Computational notebook: nanobody variants against a bacterial 6-carboxy-5,6,7,8-tetrahydropterin synthase

The target was 6-carboxy-5,6,7,8-tetrahydropterin synthase from Bacteria, an enzyme of the pathway that makes queuosine, a modified nucleoside of tRNA. The sequence used may be one domain of the protein. The binder was a nanobody of 125 residues. Every structure, gain, loss and null result below was computed; none was measured in a laboratory, and whether any of these designs really binds is unknown. Residues are numbered sequentially along each chain as shown, not by an antibody numbering scheme.

Target sequence: MFTVIKRMEISASHKLVLPYRSKCASLHGHNWIITVYCRSSRLNSEGMVVDFTRIKEVVTEKLDHQNLNEVLPFNPTAENIARWVCKQIPQCYKVEVQESEGNIVIYEKDRTEDEKE

Starting nanobody sequence: DVQLVESGGGLVNPGGSLRLSCAASGRTSSIFQMGWFRQAPGKEREFVVAILRNGNSEDAVSLEGRFTISRDNAKNTVYLQINSLRPEDTAVYYCASKLRGRADGGVPAELFSYWGQGTLVTVSS

In silico complex, binder last:
């Protein structure tokens, strides 16, 4: 079993749709740290779990220097971003999204006892 | 000033597949996001999948990836591929569009300005 980890920093703005008054409902920016965890017991024909360039294409090239409300089809909370990033990469099982220092969300795919066998 | 026309609904067997189409006309340059919703008898309308012009998409978690959206920008058309159909997928499927200036990224139905008439999908039991 091989695990690959890619940590990326992006600069992006967002605002949140909320049912209550909040400063988060106005457009604002963060330096996001997004860490993608991929694994496989099999390597591809080039000897990789997944190409780090492919992970960069999904995250950095799509999200960096963007207004996330303009490029993502959902309310761009750290939780929704983490889940969306994880879904873009078949080998991905976990994504960490740091919105700001101290504010970290982790999305992990569910694992059953059957899947551990 | 945007018109949406769905097609491709019908009766299918369990385990089968179906492709729905939604053609947009009118002020299509104003469209930010297109998506699909569905409403089963006696239930609330629910989100299925949405896609942006840039190709980024999101599907409802409860649908287990069986629903795939794609788009043909030259034809201003989106497609919904439904695989491994189950009787609980029986519903009226609606195409919907969200205009530019509404780019808050949400998928609640109230954020979508234009709706098609719907196309019925029936999965036999």
């Amino acid at each position: 079993m091989f695990t690959v980890i890619k940590r990326m920093e992006i600069s992006a703005s967002h605002k949140l749709v909320l049912p209550y008054r909040s400063k988060c409902a106005s457009l604002h920016g963060h330096n996001w740290i997004i860490t993608v965890y991929c694994r496989s017991s099999r390597l591809n024909s080039e000897g990789m779990v997944v190409d780090f360039t492919r992970i960069k294409e999904v995250v950095t090239e799509k999200l960096d220097h963007q207004n996330l409300n303009e490029v993502l089809p959902f309310n761009p909370t750290a939780e929704n971003i983490a889940r969306w990033v994880c879904k873009q990469i078949p080998q991905c099982y976990k994504v960490e999204v740091q919105e700001s220092e101290g504010n970290i969300v982790i999305y992990e795919k569910d694992r059953t006892e059957d899947e551990k066998e | 000033d945007v018109q949406l026309v769905e097609s491709g609904g019908g009766l299918v067997n369990p385990g089968g597949s179906l492709r729905l189409s939604c053609a947009a006309s009118g002020r299509t340059s104003s469209i930010f996001q297109m998506g699909w919703f569905r409403q089963a008898p006696g239930k609330e309308r629910e989100f299925v999948v949405a896609i942006l012009r840039n190709g980024n998409s999101e599907d409802a978690v409860s649908l287990e990836g069986r629903f795939t959206i794609s788009r043909d920008n030259a034809k201003n058309t989106v497609y919904l591929q439904i695989n491994s159909l189950r009787p609980e997928d029986t519903a009226v499927y609606y195409c919907a569009s969200k205009l530019r200036g509404r780019a808050d990224g949400g998928v609640p139905a109230e954020l979508f300005s234009y709706w098609g008439q719907g196309t019925l999908v029936t999965v036999s039991s």

In the predicted complex, the starting nanobody sat on target helix residues, including K62, E70, V71, R83, W84 and K87, and on the neighboring loop residues L72 to N75. CDR2 supplied most of the contacts. Binder L52 lay against target V71, L72 and P73, while the side chains of N54 and N56 hydrogen-bonded to the backbone of V71. N56 also reached K62 and W84. Binder E58 and D59 both formed salt bridges with target K87. In CDR1, F32 rested on E70 and Q33 engaged P73. In CDR3, G105 paired backbone to backbone with target F74 and N75. This design was the first current lead.

1. The first variant carried S57K, in CDR2. S57 hydrogen-bonded to target W84 through its own backbone, not its side chain. The mutation is predicted to be strongly deleterious, and the current lead was kept. The variant had no dependable predicted placement, so no new contacts could be read for K57. Lysine is longer than serine and positively charged, and it was probably poorly accommodated here.

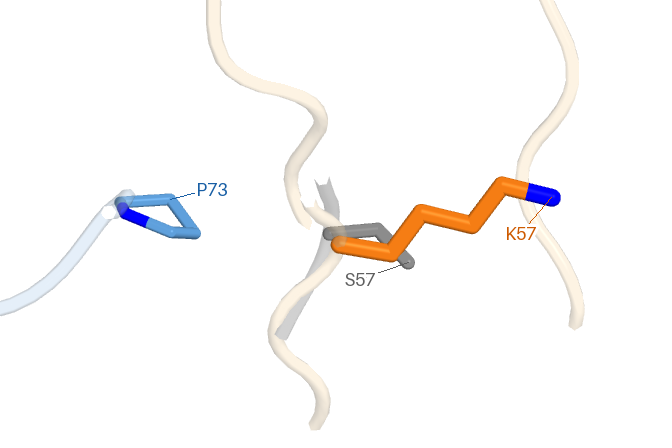
Close-up of S57K, old side chain gray, new one orange and target residue P73 blue, with the variant laid onto the earlier design's pose. The close-ups each come from a single predicted structure, whose polar contacts are dashed; only those that persist from model to model count as bonds in the text.

2. The next variant tested D104L, in CDR3. D104 lay against target V17 and hydrogen-bonded to N69 through its backbone. Predicted affinity was about the same, so the current lead stayed. L104 rested on N69 instead, and the neighboring G105 lost its backbone pairing with N75. The negative charge at 104 was evidently not essential in this model, since an uncharged side chain served about as well.

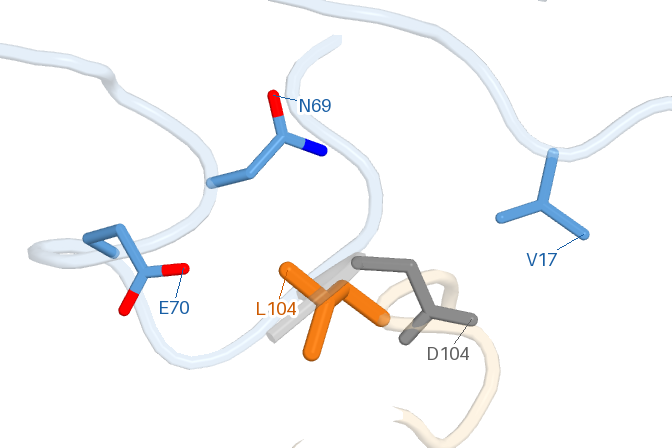
Close-up of D104L with target residues V17, N69 and E70.

3. N54Y came next, in CDR2. The side chain of N54 hydrogen-bonded to the backbone of target V71. The mutation is expected to hurt badly, and the current lead did not change. Y54 could not be placed with any confidence, which leaves its contacts unknown. Tyrosine is much larger than asparagine, so size is the likeliest problem at a position where a compact polar side chain had fitted.

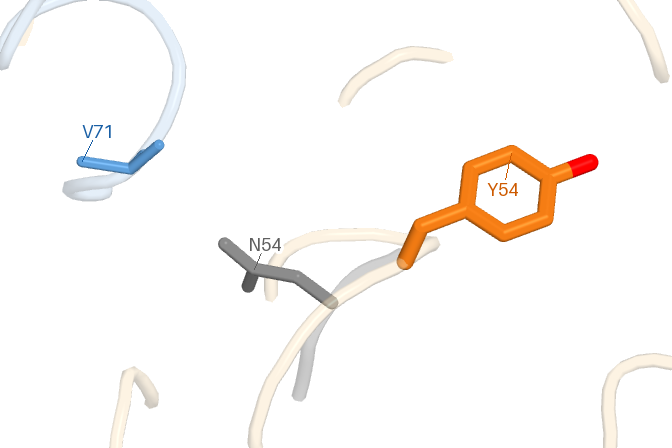
Close-up of N54Y with target residue V71, the variant laid onto the earlier design's pose.

4. This variant carried N56M, also in CDR2. N56 was a busy residue: its side chain hydrogen-bonded to target K62 and to the backbone of V71, and it lay against W84. Predicted affinity was far lower, and the current lead was retained. No trustworthy contacts emerged for M56. Methionine is similar in length but lacks the polar amide, so the loss of hydrogen bonding probably mattered.

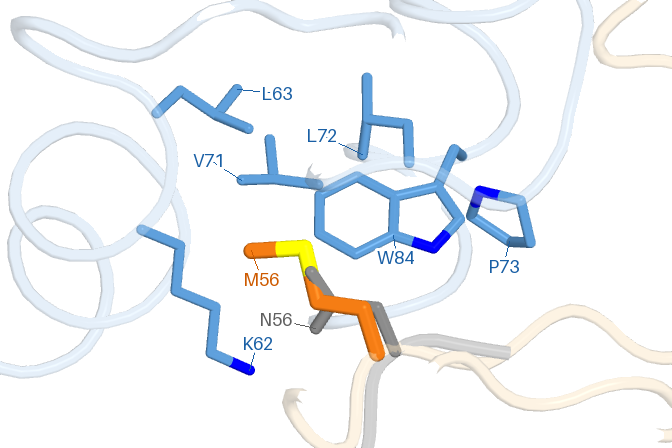
Close-up of N56M with target residues K62, L63, V71, L72, P73 and W84.

5. D59G removed a side chain at the end of CDR2. D59 formed a salt bridge with target K87 and also hydrogen-bonded to it through the backbone. The variant is predicted to be much worse than the current lead, which therefore stood. The predicted complex was too uncertain to show what G59 did. Glycine has no charged group to offer K87, and that missing charge is a reasonable explanation.

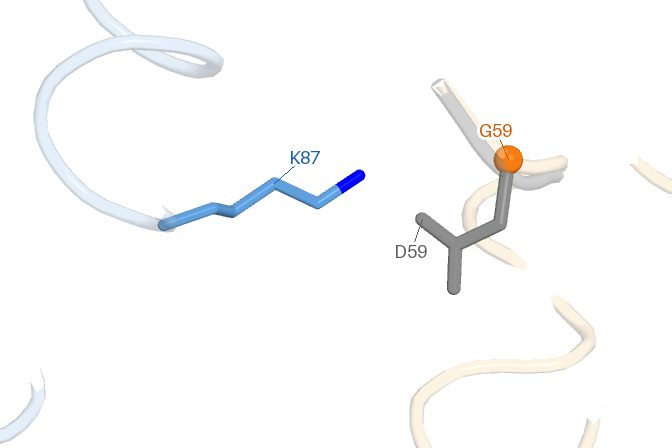
Close-up of D59G with target residue K87, the variant laid onto the earlier design's pose.

6. G106F placed a large aromatic residue in CDR3, where G106 had only marginal contact with target F74 and N75. The mutation is predicted to be neutral, and the current lead was unchanged. F106 made only a slight contact with V17, while neighboring G105 lost its backbone pairing with N75. The added aromatic surface apparently found little of the target to cover.

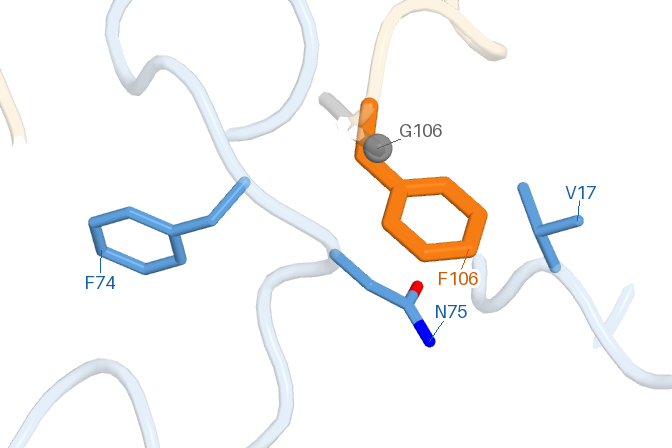
Close-up of G106F with target residues V17, F74 and N75.

7. L52F exchanged one hydrophobic residue for another in CDR2. L52 lay against target V71, L72 and P73. The mutation is predicted to be severely deleterious, so the current lead remained in place. No reliable pose was obtained from which to read F52's contacts. Both side chains are hydrophobic, so greater size is a more likely cause than polarity: the bulkier ring may not have suited the space leucine filled.

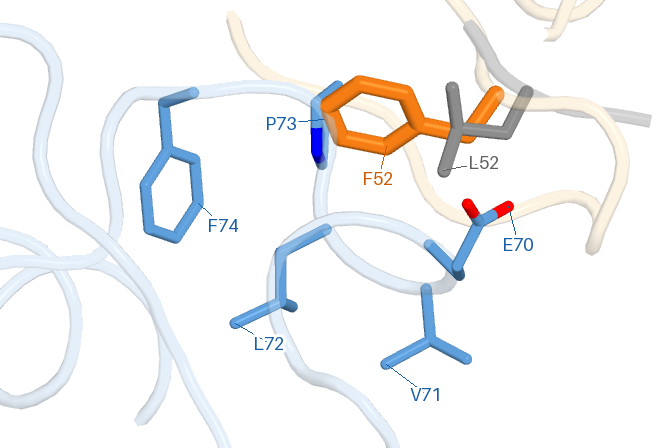
Close-up of L52F with target residues E70, V71, L72, P73 and F74, the variant laid onto the earlier design's pose.

8. S57D returned to CDR2 position 57, where the serine's backbone hydrogen-bonded to target W84. Predicted affinity was much lower, and the current lead was carried on. As with K57, the placement was too uncertain to give contacts. Lysine and aspartate carry opposite charges, so the sign of the charge cannot explain both results. A small, uncharged residue appears to suit this position better than either.

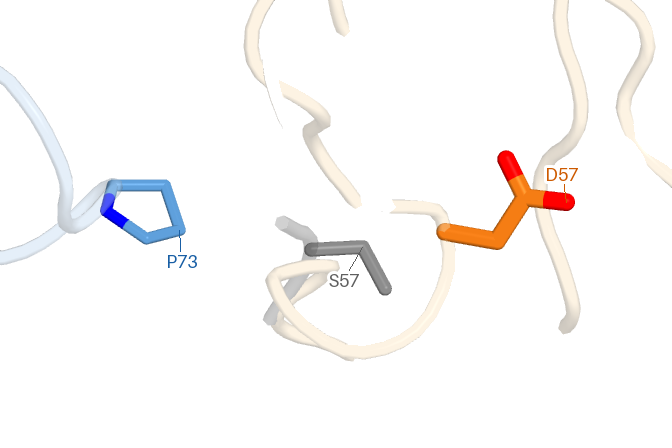
Close-up of S57D with target residue P73, the variant laid onto the earlier design's pose.

9. E58W replaced an acidic CDR2 residue with a large aromatic one. E58 touched target F74 and formed a salt bridge with K87. The mutation is predicted to be strongly beneficial, and this variant became the current lead. W58 lay across P73, F74, N80, R83 and W84, and the neighboring D59 gained a backbone hydrogen bond to R83. The broad aromatic surface probably more than repaid the lost salt bridge, particularly as D59 could still supply a negative charge nearby.

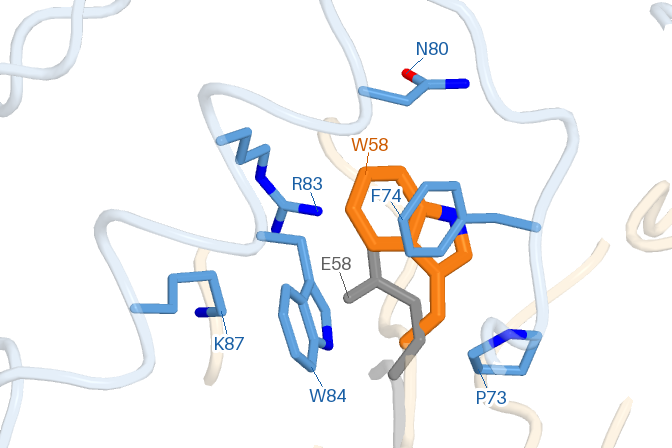
Close-up of E58W with target residues P73, F74, N80, R83, W84 and K87.

10. N54Y was now made in the W58 background. As before, the side chain of N54 hydrogen-bonded to the backbone of target V71. The mutation is again expected to be highly damaging, leaving the current lead in place. Y54 had no dependable predicted position. The added tryptophan did not make tyrosine acceptable here, which fits the earlier inference that the side chain is too large.

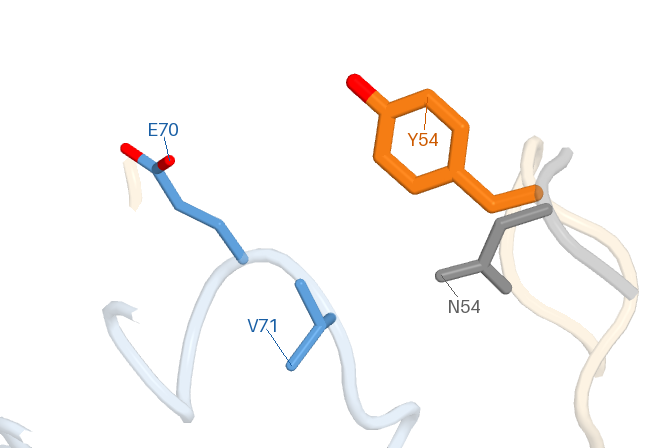
Close-up of N54Y with target residues E70 and V71, the variant laid onto the earlier design's pose.

11. P108L changed a CDR3 residue that had no steady contact with the target. Predicted affinity nevertheless fell sharply, and the current lead was kept. The variant's complex was not predicted with confidence. Since P108 touched nothing consistently, the contacts do not explain the loss; they show only that a residue away from the interface can still matter to the prediction.

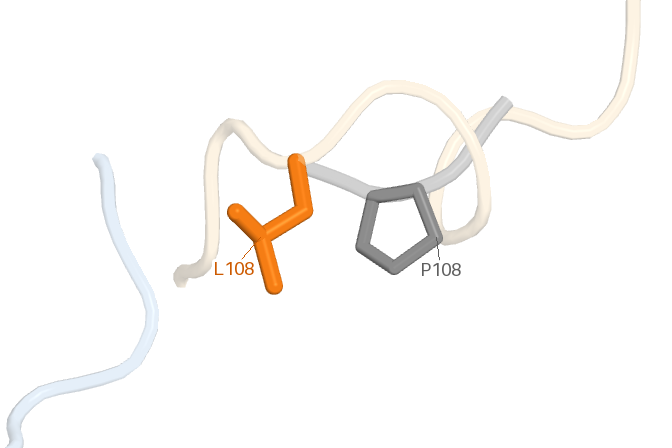
Close-up of P108L, with no target residue close enough to be drawn.

12. R53K was a conservative change in CDR2, one positively charged residue for another. R53 had no steady target contact. The variant is predicted to be far inferior, and the current lead stayed. No confident arrangement was available for K53. The positive charge was preserved, so its loss cannot be the cause, and the contacts offer no other explanation.

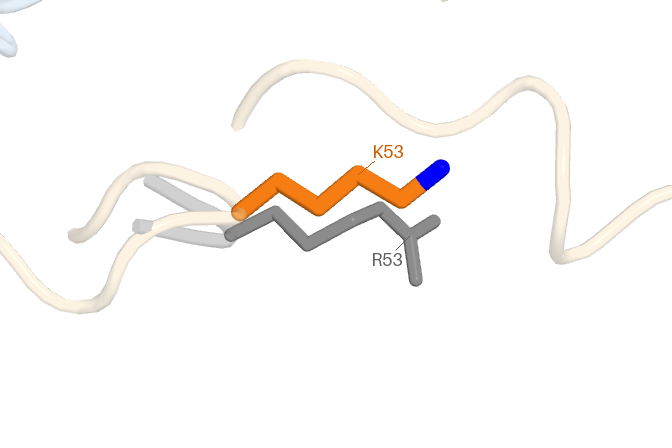
Close-up of R53K, the variant laid onto the earlier design's pose, with no target residue close enough to be drawn.

13. G105N added a side chain to a CDR3 glycine that paired backbone to backbone with target F74 and N75. The mutation is predicted to be markedly deleterious, so the current lead went forward unaltered. The contacts of N105 could not be established. Asparagine is larger than glycine, and the extra bulk may have been unwelcome where the binder's backbone ran so close to the target.

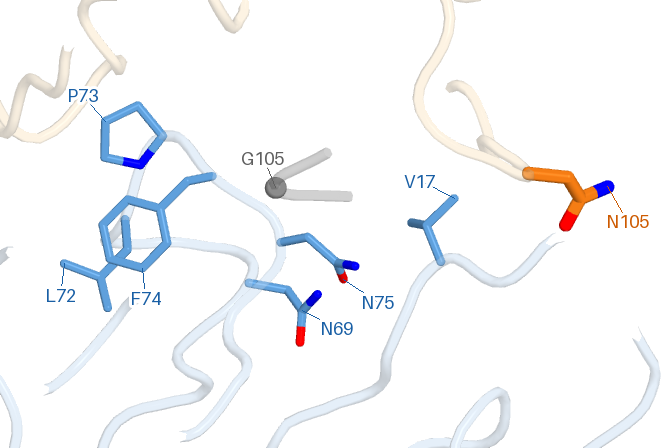
Close-up of G105N with target residues V17, N69, L72, P73, F74 and N75, the variant laid onto the earlier design's pose.

14. D104Y revisited CDR3 position 104. In the current lead, D104 had only light contact with target V17 and N69. The outcome is predicted to be neutral, and the lead did not change. Y104 lay against K15, while neighboring A103 lost its contact with E70. One contact gained and another lost may have roughly balanced. Together with L104, this suggests that the position tolerates quite different side chains.

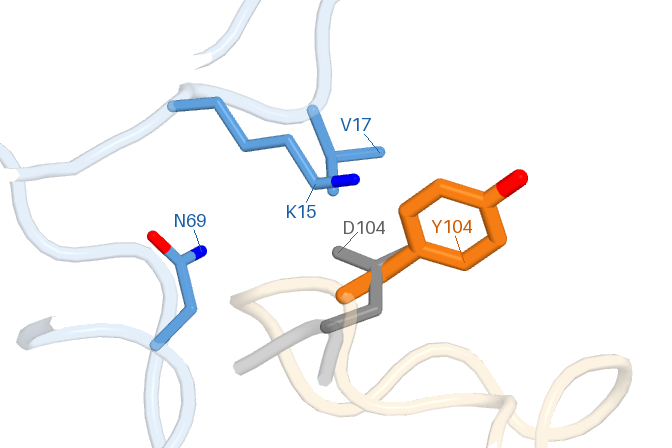
Close-up of D104Y with target residues K15, V17 and N69.

15. A109P altered a CDR3 residue with no steady target contact. It is predicted to be beneficial, a plain gain though smaller than that of E58W, and the variant became the current lead. P109 still had no steady contact with the target, and G105 lost its backbone pairing with F74. The contacts therefore do not account for the improvement.

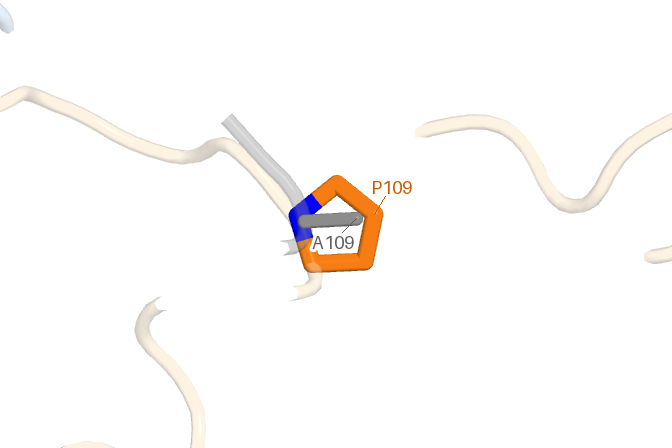
Close-up of A109P, with no target residue close enough to be drawn.

16. F32N replaced an aromatic CDR1 residue that rested on target E70. Predicted affinity was essentially unchanged, so the current lead held. N32 kept only a slight contact with E70. Elsewhere, D104 lost its salt bridge with K15 but gained a backbone hydrogen bond to N69, and G105 paired with F74 and N75. These new polar contacts may have offset the lost ones and the smaller side chain.

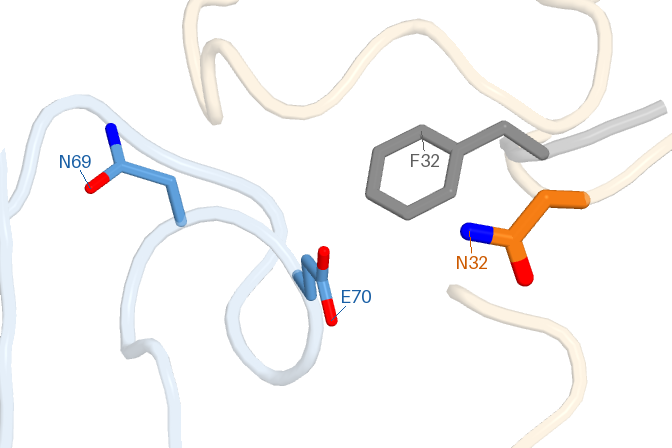
Close-up of F32N with target residues N69 and E70.

The overall best design was the starting nanobody with E58W/A109P, predicted to be far better than the start. Its modelled interface is only moderately confident.

Final nanobody sequence: DVQLVESGGGLVNPGGSLRLSCAASGRTSSIFQMGWFRQAPGKEREFVVAILRNGNSWDAVSLEGRFTISRDNAKNTVYLQINSLRPEDTAVYYCASKLRGRADGGVPPELFSYWGQGTLVTVSS

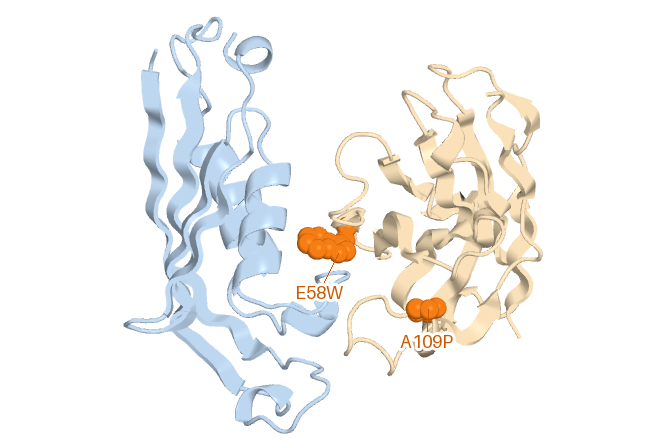
The whole final complex, target pale blue and binder pale orange, with the side chains that differ from the start shown as orange spheres.

What this target wants from a binder, as far as these predictions go, is a well-fitted CDR2. They favor leucine at 52, against V71, L72 and P73, and compact, polar asparagine at 54 and 56, facing the backbone of V71. Position 57 favors small, uncharged serine over lysine or aspartate. Position 58 favors a broad aromatic such as tryptophan, spread over P73, F74, N80, R83 and W84. Position 59 favors aspartate, whose negative charge answers R83 and K87. The predictions argue against tyrosine at 54, methionine at 56, phenylalanine at 52 and the loss of the acid at 59.

CDR3 is less uniform. Glycine at 105 is favored over asparagine, but position 104 accepted leucine or tyrosine and position 106 accepted phenylalanine, each with little predicted change. In CDR1, position 32 tolerated asparagine. R53 and P108 are best left alone on this evidence, and proline is favored at 109, although the contacts explain none of these three preferences.